Designing an antibody Fv against a YkgJ family cysteine cluster protein

The site on this YkgJ family protein from Desulfatirhabdium butyrativorans poses a mixed chemical problem. It is largely helical, and small alanines lie among long polar side chains and charges of both signs. A binder has to cover the nonpolar patches while finding partners for the polar groups it takes out of water. All structures and binding effects here are predictions, not measurements, and may be mistaken.

Target sequence: MKDTQSIVSALAAYRQFIERIDTICGQIAARAAAAITCHEGCDACCEAIGVFPVEAVYIALHLCPDQPPDPDRIRSNSGLAARGPDTHCPFLENHRCRIYPVRPLICRTQGMAFLVEEAGERRLIHCPRNFQGMTRFPAEMLIDLDKMNASLIRINQAFLQEMGEAFHVPERVPLSALRFR

Starting Fv: VH: DVQLQESGPSLVKPSQTLSLTCSVTGDSRGIFIWSWIRKFPGNRLEYMGYVFSSGNTDYNPSLKSRISITRDTSKNQYYLDLNSVTTEDTATYYCANIFDGYWGQGTLVTVSA VL: DIVLTQSPATLSVTPGNSVSLSCRASQSVKRFLHWYQQKSHESPRLLIKYGDERVSGIPSRFRGRGRGTRFRLSINSVETEDFGMYFCQQIYKDPLTFGGGTKLEIK

Backbone model:
Amino acid sequence: MKDTQSIVSALAAYRQFIERIDTICGQIAARAAAAITCHEGCDACCEAIGVFPVEAVYIALHLCPDQPPDPDRIRSNSGLAARGPDTHCPFLENHRCRIYPVRPLICRTQGMAFLVEEAGERRLIHCPRNFQGMTRFPAEMLIDLDKMNASLIRINQAFLQEMGEAFHVPERVPLSALRFR
Amino acid sequence: DVQLQESGPSLVKPSQTLSLTCSVTGDSRGIFIWSWIRKFPGNRLEYMGYVFSSGNTDYNPSLKSRISITRDTSKNQYYLDLNSVTTEDTATYYCANIFDGYWGQGTLVTVSA
Amino acid sequence: DIVLTQSPATLSVTPGNSVSLSCRASQSVKRFLHWYQQKSHESPRLLIKYGDERVSGIPSRFRGRGRGTRFRLSINSVETEDFGMYFCQQIYKDPLTFGGGTKLEIK
């Protein structure tokens, strides 16, 4: 079991990555403020999701900063979560996210327009409440979802190698598994 | 912008360890991965490995028993050690960030008695 | 490991004509393929990233196409400065790999 300081060090690449994403999203929001309707209290996109282990550990450390995340417990709680499907995010309380500072990558980019490749074609994906009336998107208003996900996958792989072979958790951890500590 | 520069010996004897340094200058914030790549005589490129800012590495399996890539973040330097070299390790060695396409100028290392 | 197969190994062309270089991957790399040019005694120069994104400063005669397992680099109206080696590289899955290269030479 790695101690808390070793885990904090192992999360360094992930922290730098999400900081960069937050900067990009802030720049887009400043340019497109009139086209984006997202606000505090809007929870239309808050769903029960599974996250990469690097995201899960970052959340778990935030919830219990004095205790290193326990992979055995995460694994056990993930088994319980898989038995009972949830449709809403377990950290949504009174239309507010309890884990907002440490929320998963996809949650950080809510409200943005994404460029994604599906079936050999590039497609635009965004919340239907946003960008209404727009038929053209400048490149600087788009996030390339495939590139963003590839970066996260590689950061997660490096994180898992740092944590070592004894740190064995599912490839995707349901957010509900983290609610139990 | 980011600049990379390789340094180290140009001649190494068989069975010794080849040691190279990559010095990174310029604004490298947000760059998390630093790679070593070599080009053999005959123009074949080979990925050797990389290191993350966290210190984690990935090595080409063909080199895994002989290679070590390390870092010193206070100096913004990245190091390659290749053990037990033979004449087949004669190549031009590059450090690079492969995702943004920053490459050093390369350094020719000859392995010869 | 993902094997990248480049063809042809050598391509002879008269300046002014157009060419297309092929890179085939042994399994899907999605769009995560880069194209490099390398001239004698120079470092590799990134031309195209992520299948089709031309790097700033690269002439528009260079175009990348493809996804999955089949990729092409096109050079419209080849100029004398374009002769040299061309490599593809996948950045999808570790270990990262390069193709064997295509030599573009004057006919």
């Amino acid at each position: 079991m790695k101690d808390t300081q070793s885990i904090v060090s192992a999360l360094a690449a992930y922290r730098q990555f999400i900081e960069r994403i937050d900067t990009i999203c802030g720049q887009i929001a400043a340019r497109a403020a009139a086209a984006i309707t997202c606000h505090e209290g809007c929870d239309a996109c808050c769903e029960a999701i599974g996250v990469f282990p690097v995201e899960a550990v970052y959340i778990a450390l935030h919830l219990c900063p004095d205790q290193p995340p326990d992979p055995d417990r995460i694994r056990s709680n993930s088994g319980l979560a898989a038995r009972g499907p949830d449709t809403h995010c377990p950290f949504l309380e009174n239309h507010r996210c309890r884990i907002y500072p440490v929320r998963p990558l996809i949650c950080r980019t809510q409200g943005m327009a994404f460029l994604v490749e599906e079936a050999g074609e590039r497609r635009l994906i965004h919340c239907p409440r946003n960008f209404q009336g727009m038929t053209r998107f400048p490149a600087e208003m788009l996030i390339d979802l495939d590139k963003m996900n590839a970066s996260l996958i590689r950061i997660n792989q490096a994180f898992l190698q740092e944590m070592g072979e004894a740190f064995h958790v599912p490839e995707r951890v349901p957010l509900s598994a983290l609610r139990f500590r | 912008d980011v600049q990379l520069q390789e340094s180290g010996p140009s001649l190494v004897k068989p069975s010794q360890t080849l040691s190279l340094t990559c010095s990174v200058t310029g604004d490298s914030r947000g760059i998390f991965i630093w790679s070593w790549i070599r080009k053999f005589p005959g123009n074949r490129l080979e990925y050797m490995g990389y290191v993350f800012s966290s210190g984690n590495t990935d090595y080409n399996p063909s080199l895994k028993s002989r290679i070590s890539i390390t870092r010193d973040t206070s100096k913004n330097q990245y190091y390659l050690d290749l053990n037990s070299v033979t004449t087949e390790d004669t190549a031009t060695y590059y450090c690079a960030n492969i995702f943004d396409g920053y490459w050093g100028q390369g350094t020719l290392v000859t392995v010869s008695a | 490991d993902i094997v990248l197969t480049q063809s042809p190994a050598t391509l002879s062309v008269t300046p002014g004509n157009s060419v297309s270089l092929s890179c085939r991957a042994s399994q899907s790399v999605k769009r995560f393929l880069h194209w490099y040019q390398q001239k004698s005694h120079e470092s590799p120069r990134l031309l195209i990233k992520y299948g089709d994104e031309r790097v700033s400063g690269i002439p528009s005669r260079f175009r990348g196409r493809g996804r999955g397992t089949r990729f092409r680099l096109s050079i419209n109206s080849v100029e004398t400065e374009d002769f040299g080696m061309y490599f593809c590289q996948q950045i999808y899955k570790d270990p990262l790999t390069f193709g064997g290269g295509t030599k573009l030479e004057i006919k």

Residues are numbered sequentially along each chain, not by an antibody convention. Binder residues carry the label VH or VL, and unlabelled ones belong to the target. At the outset, VH F32 lies against Q16, VH F52 against I155 and A158, and VH F99 against R154, while VL supplies the salt bridges. Each mutant is compared with the parent sequence, meaning the leading design at that point.

1. The first mutant combines VH F32→G in CDR-H1 with VH F52→I in CDR-H2. The old rings rest on target Q16 and on I155 and A158, respectively. It scores far below the parent sequence, and the model cannot place it reliably on the target. Glycine removes a side chain and isoleucine trades a flat ring for a branched one, so lost nonpolar contact is a plausible cause, though neither replacement can be singled out.

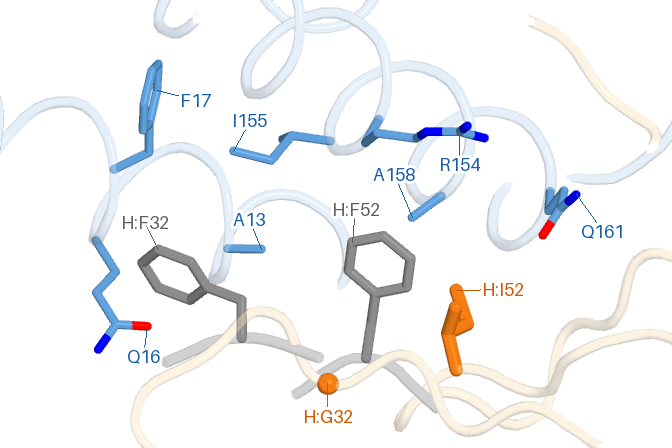
VH F32→G and VH F52→I near target Q16, I155 and A158, with old side chains in gray, new ones in orange and target residues in blue. The close-ups each come from a single predicted structure, whose polar contacts are dashed; the text counts only contacts that most of the models share.

2. VH S53→R and VH N56→Q lengthen two CDR-H2 residues that only graze the target, at Q16 and E162 respectively. The pair is computed to be highly unfavorable, with no dependable binding geometry. The longer side chains may not fit beside the helices, but the faint original contacts explain little.

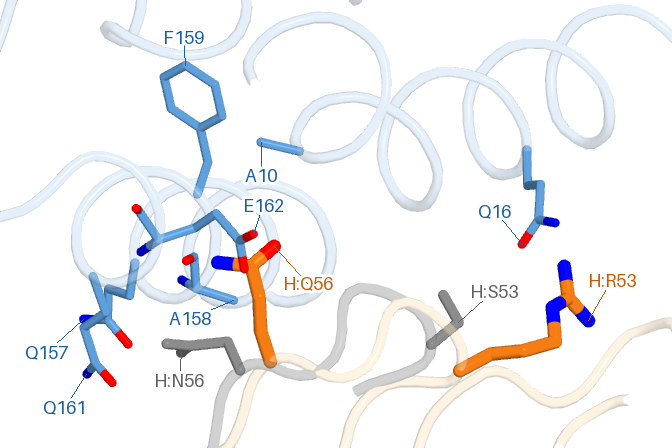
VH S53→R and VH N56→Q, laid onto the parent's pose near target Q16 and E162.

3. Next come VL R31→K in CDR-L1 and VL Y92→L in CDR-L3. The arginine forms salt bridges with target E117, D144 and D146 but sits near the like-charged R122; the tyrosine just brushes R154. This mutant outperforms the parent sequence in silico and takes its place. VL K31 keeps the bridge to D144 and lies against K147, another positive charge, while the VL L92 backbone hydrogen-bonds to R154. Elsewhere, VL R67 leaves G120 and approaches R122. The new backbone bond may help, but the charge changes are mixed and the credit belongs to the pair.

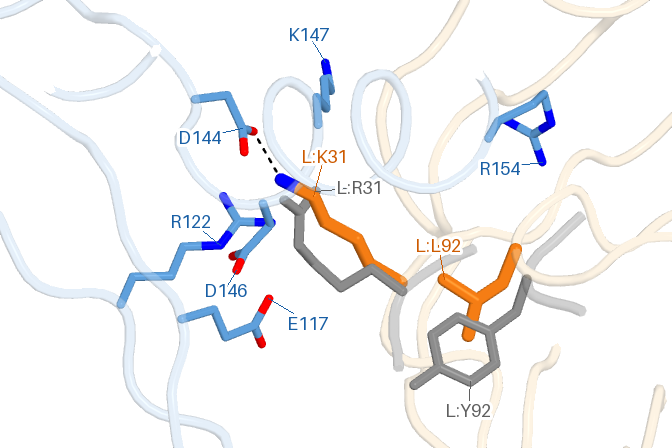
VL R31→K and VL Y92→L among target E117, R122, D144, D146, K147 and R154.

4. VH S53→N alone replaces the serine that skims target Q16. The modelled interaction gets much weaker, and no trustworthy complex emerges. Since arginine here was also part of a poor mutant, this position may have room only for a small residue, or serine may help shape the loop.

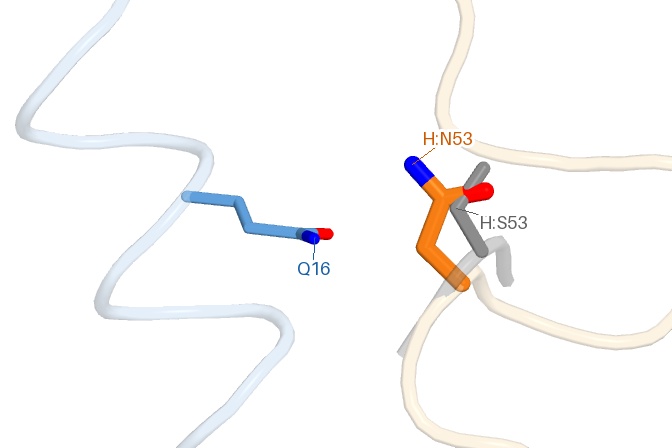
VH S53→N, laid onto the parent's pose beside target Q16.

5. VH N56→Q is now tested by itself, at an asparagine that hydrogen-bonds to target E162 in the current parent sequence. The mutant underperforms in silico. Glutamine keeps the E162 bond and also reaches A10 and A13, touching both and hydrogen-bonding to their backbone. These added contacts do not explain the decline, although ordering a longer, more flexible side chain may carry a cost.

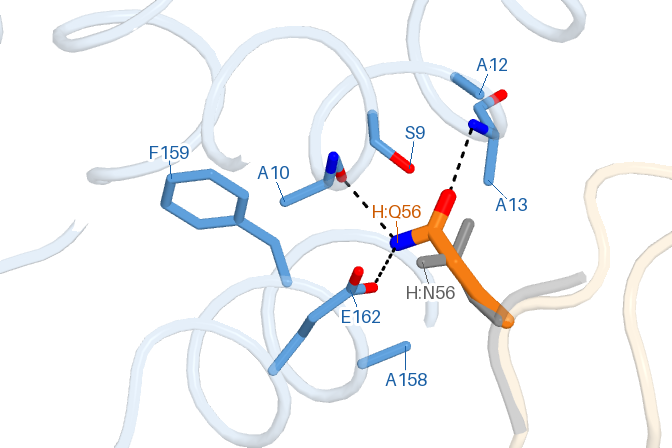
VH N56→Q near target A10, A13 and E162.

6. This mutant pairs VH F32→G with VL D94→H. The phenylalanine now leans on target R20, and the CDR-L3 aspartate forms a salt bridge with R154. By the model it is far less likely to bind, and its position on the target is uncertain. Losing the ring or losing the negative charge could each be responsible.

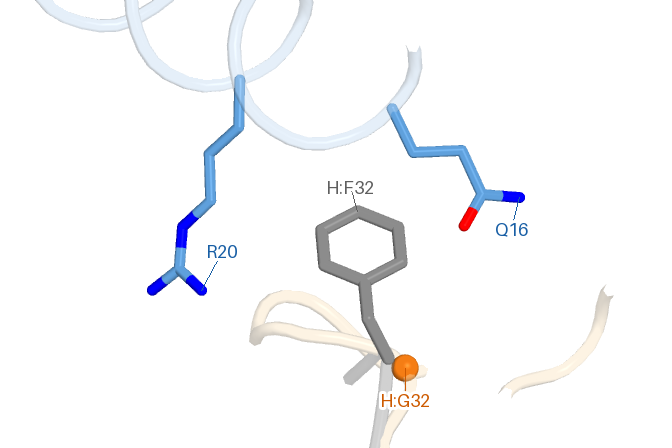
VH F32→G, laid onto the parent's pose near target Q16 and R20.

7. VH S54→Y puts a large ring in place of a serine that sits against target A12 and A13. It scores far below the parent sequence and yields no reliable pose. Alanines let a loop come very close to a helix, so there is probably too little space for tyrosine.

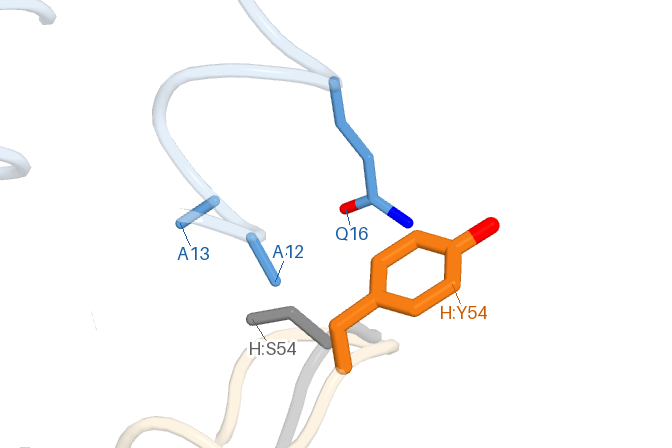
VH S54→Y, laid onto the parent's pose beside target A12, A13 and Q16.

8. Two neighbors in CDR-H1 change together, VH R29→S and VH G30→N. The arginine has no lasting contact with the target, and the glycine backbone hydrogen-bonds to R20. The modelled interaction gets stronger, and this mutant becomes the parent sequence. Neither new residue touches the target consistently. Farther away, VH D58 meets A158 and VH K64 meets Q161, while VL D94 loses its salt bridge to R154. The benefit seems indirect, perhaps through a change in loop shape or in how the Fv sits.

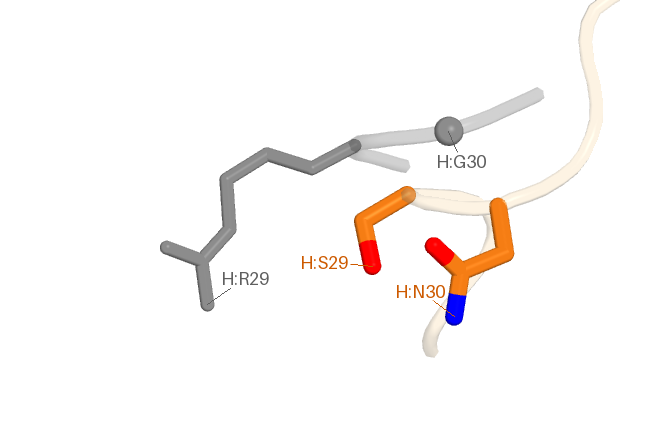
VH R29→S and VH G30→N, with no target residue close enough to be drawn.

9. VH N56→Y is combined with VL Y50→S in CDR-L2. The asparagine now touches target A13 and hydrogen-bonds to E162 and the backbone of S9 and A13; the tyrosine lies along K147. The combination is computed to be strongly unfavorable, and the model settles on no clear complex. It may disrupt the amide's hydrogen bonds, uncover the lysine's hydrocarbon stem, or both.

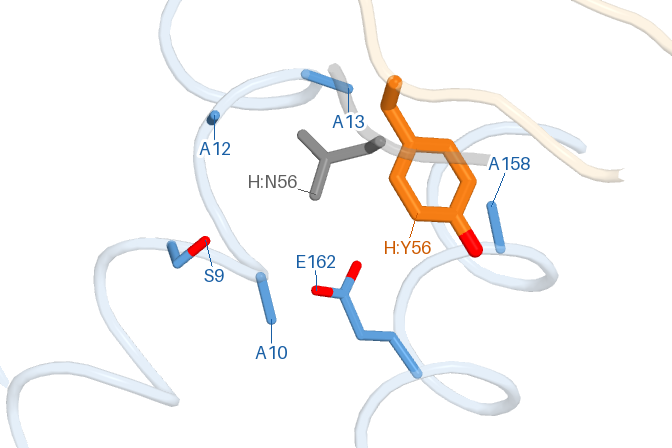
VH N56→Y near target S9, A13 and E162.

10. VH S54→Y returns alongside VL D94→E. The serine still nestles against target A12 and A13, and the aspartate now rests on Q157. This mutant underperforms badly in silico, without a credible docked arrangement. The tyrosine alone did as poorly in an earlier parent sequence, so the result says little about glutamate at VL 94.

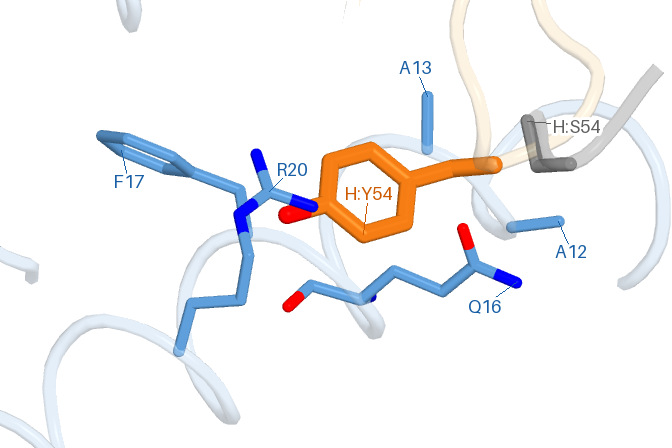
VH S54→Y, laid onto the parent's pose near target A12, A13 and Q16.

11. The replacements here are VH S53→T and VL F32→G. The serine makes only glancing contact with target Q16, whereas the CDR-L1 phenylalanine covers D146, K147 and A150. The modelled interaction weakens sharply, and the binding mode is left unresolved. Removing the ring probably leaves a gap over the helix, but threonine may also contribute, given the other results at VH 53.

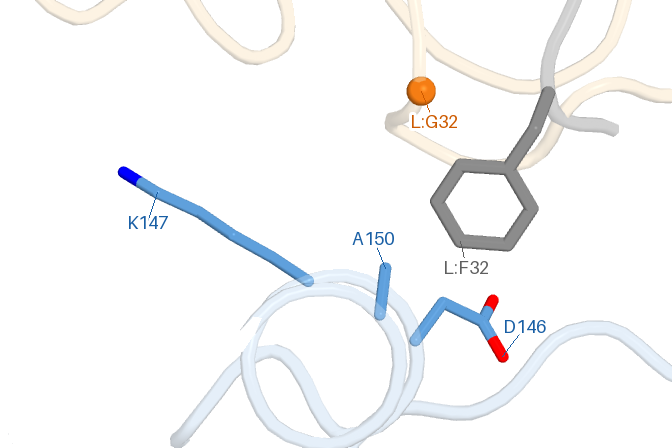
VL F32→G beside target D146, K147 and A150.

12. VL Y50→H alone exchanges the ring lying against target K147 for a smaller one. The model rates this mutant much less likely to bind and finds no convincing placement. Histidine, like the serine tried earlier, offers less nonpolar surface, which suggests that the position needs the breadth of tyrosine or perhaps its hydroxyl.

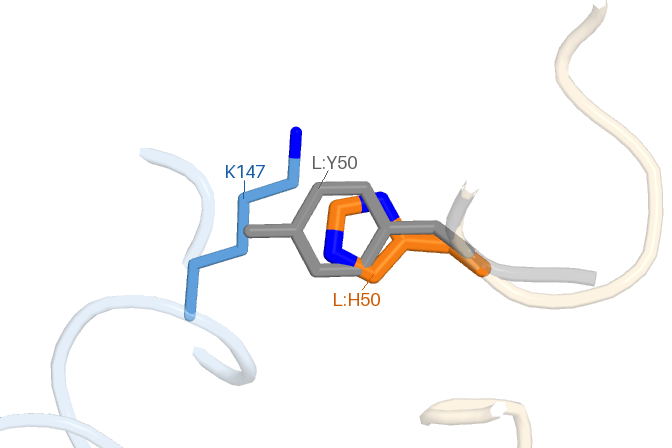
VL Y50→H, laid onto the parent's pose beside target K147.

13. VH D58→N and VL D94→H replace aspartates that touch target A158 and Q157, respectively. The score falls far below that of the parent sequence, and the predicted pose is unreliable. Both replacements remove negative charge in the region of target R154, which may matter, although neither aspartate forms a salt bridge with the target in this parent.

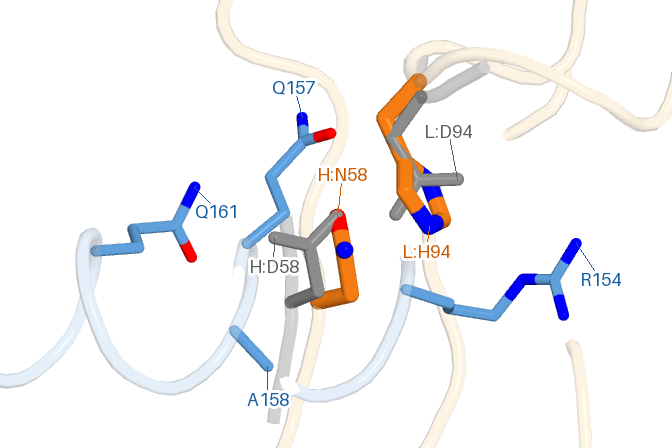
VH D58→N and VL D94→H, laid onto the parent's pose near target R154, Q157, A158 and Q161.

14. VH Y59→A accompanies VL Y50→D. The VH tyrosine hydrogen-bonds to target Q161 through its backbone, and the VL tyrosine contacts K147. Together they are computed to be very unfavorable, leaving no well-defined complex. Aspartate might seem a natural partner for lysine, but it gives up the ring and brings another charge near the acidic D144 and D146. Alanine could keep the backbone bond, yet may support the VH loop less well.

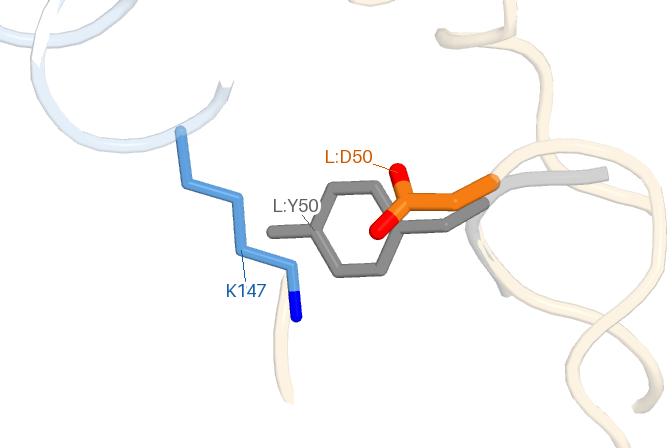
VL Y50→D, laid onto the parent's pose beside target K147.

15. VL F32→Y adds a hydroxyl to the ring that covers target D146, K147 and A150. The mutant scores above the parent sequence and is carried forward. The tyrosine sits against A150 and I153, and other contacts shift with it. VH F32 moves from R20 to F17 and S151, VH I33 reaches R154, and the salt bridges from VL K31 to D144 and VL D52 to R122 disappear. No hydrogen bond from the hydroxyl is evident, so the gain may come from a reseating that improves nonpolar contact.

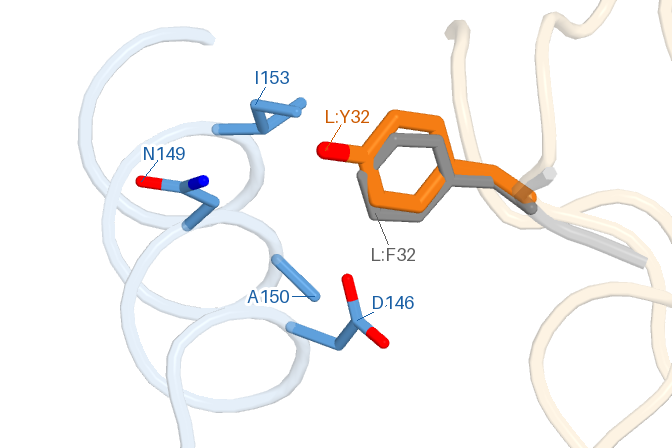
VL F32→Y near target D146, N149, A150 and I153, with the old binder laid onto the new pose.

16. VH F52→L is paired with VL K93→R. The phenylalanine spans target A13, R154, I155 and A158, while the lysine lightly touches R154 and E171. In silico the mutant underperforms by a wide margin and cannot be positioned with confidence. Leucine, like isoleucine before it, may be unable to fill the space between the helices, but neither was tested alone.

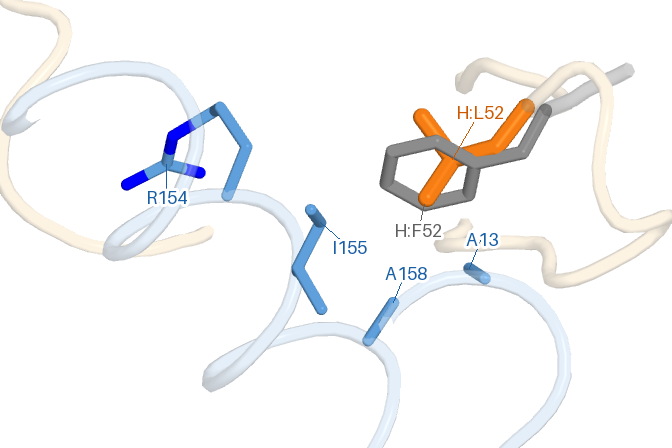
VH F52→L, laid onto the parent's pose among target A13, R154, I155 and A158.

The best design overall is mutant 15, which carries VH R29→S, VH G30→N, VL R31→K, VL F32→Y and VL Y92→L. It scores far above the starting Fv, and its interface is predicted with confidence.

Final Fv: VH: DVQLQESGPSLVKPSQTLSLTCSVTGDSSNIFIWSWIRKFPGNRLEYMGYVFSSGNTDYNPSLKSRISITRDTSKNQYYLDLNSVTTEDTATYYCANIFDGYWGQGTLVTVSA VL: DIVLTQSPATLSVTPGNSVSLSCRASQSVKKYLHWYQQKSHESPRLLIKYGDERVSGIPSRFRGRGRGTRFRLSINSVETEDFGMYFCQQILKDPLTFGGGTKLEIK

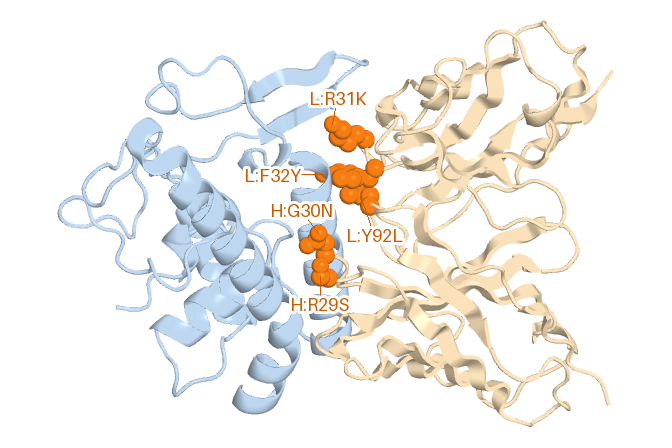
The final complex, with the target in pale blue, the binder in pale orange and side chains that differ from the start as orange spheres.

For this target, the predictions favor aromatic rings laid across the helices. VH F52 covers A13, R154, I155 and A158, VH F32 meets F17 and S151, and VH F99 lies over A150, S151 and R154. Tyrosine is preferred to phenylalanine at VL 32, against A150 and I153, and to histidine at VL 50, which ends up against D146 and A150.

Target R154 is the hub of the modelled interface. VH I33 and VH Y50 flank it, the backbones of VL I91 and VL L92 hydrogen-bond to it, and VL D94 regains its salt bridge in the final model. Opposite charges also pair VH D100 with K147 and VL K31 with D146, though VL E53 remains close to the acidic E117, D144 and D146.

In CDR-H2 the predictions favor compact polar residues: serine at VH 53 and VH 54, and asparagine at VH 56 to link the S9 and A13 backbone with E162. They argue against adding bulk at those positions and, less directly because most such replacements came in pairs, against shrinking the interface rings or removing the aspartates at VH 58 and VL 94.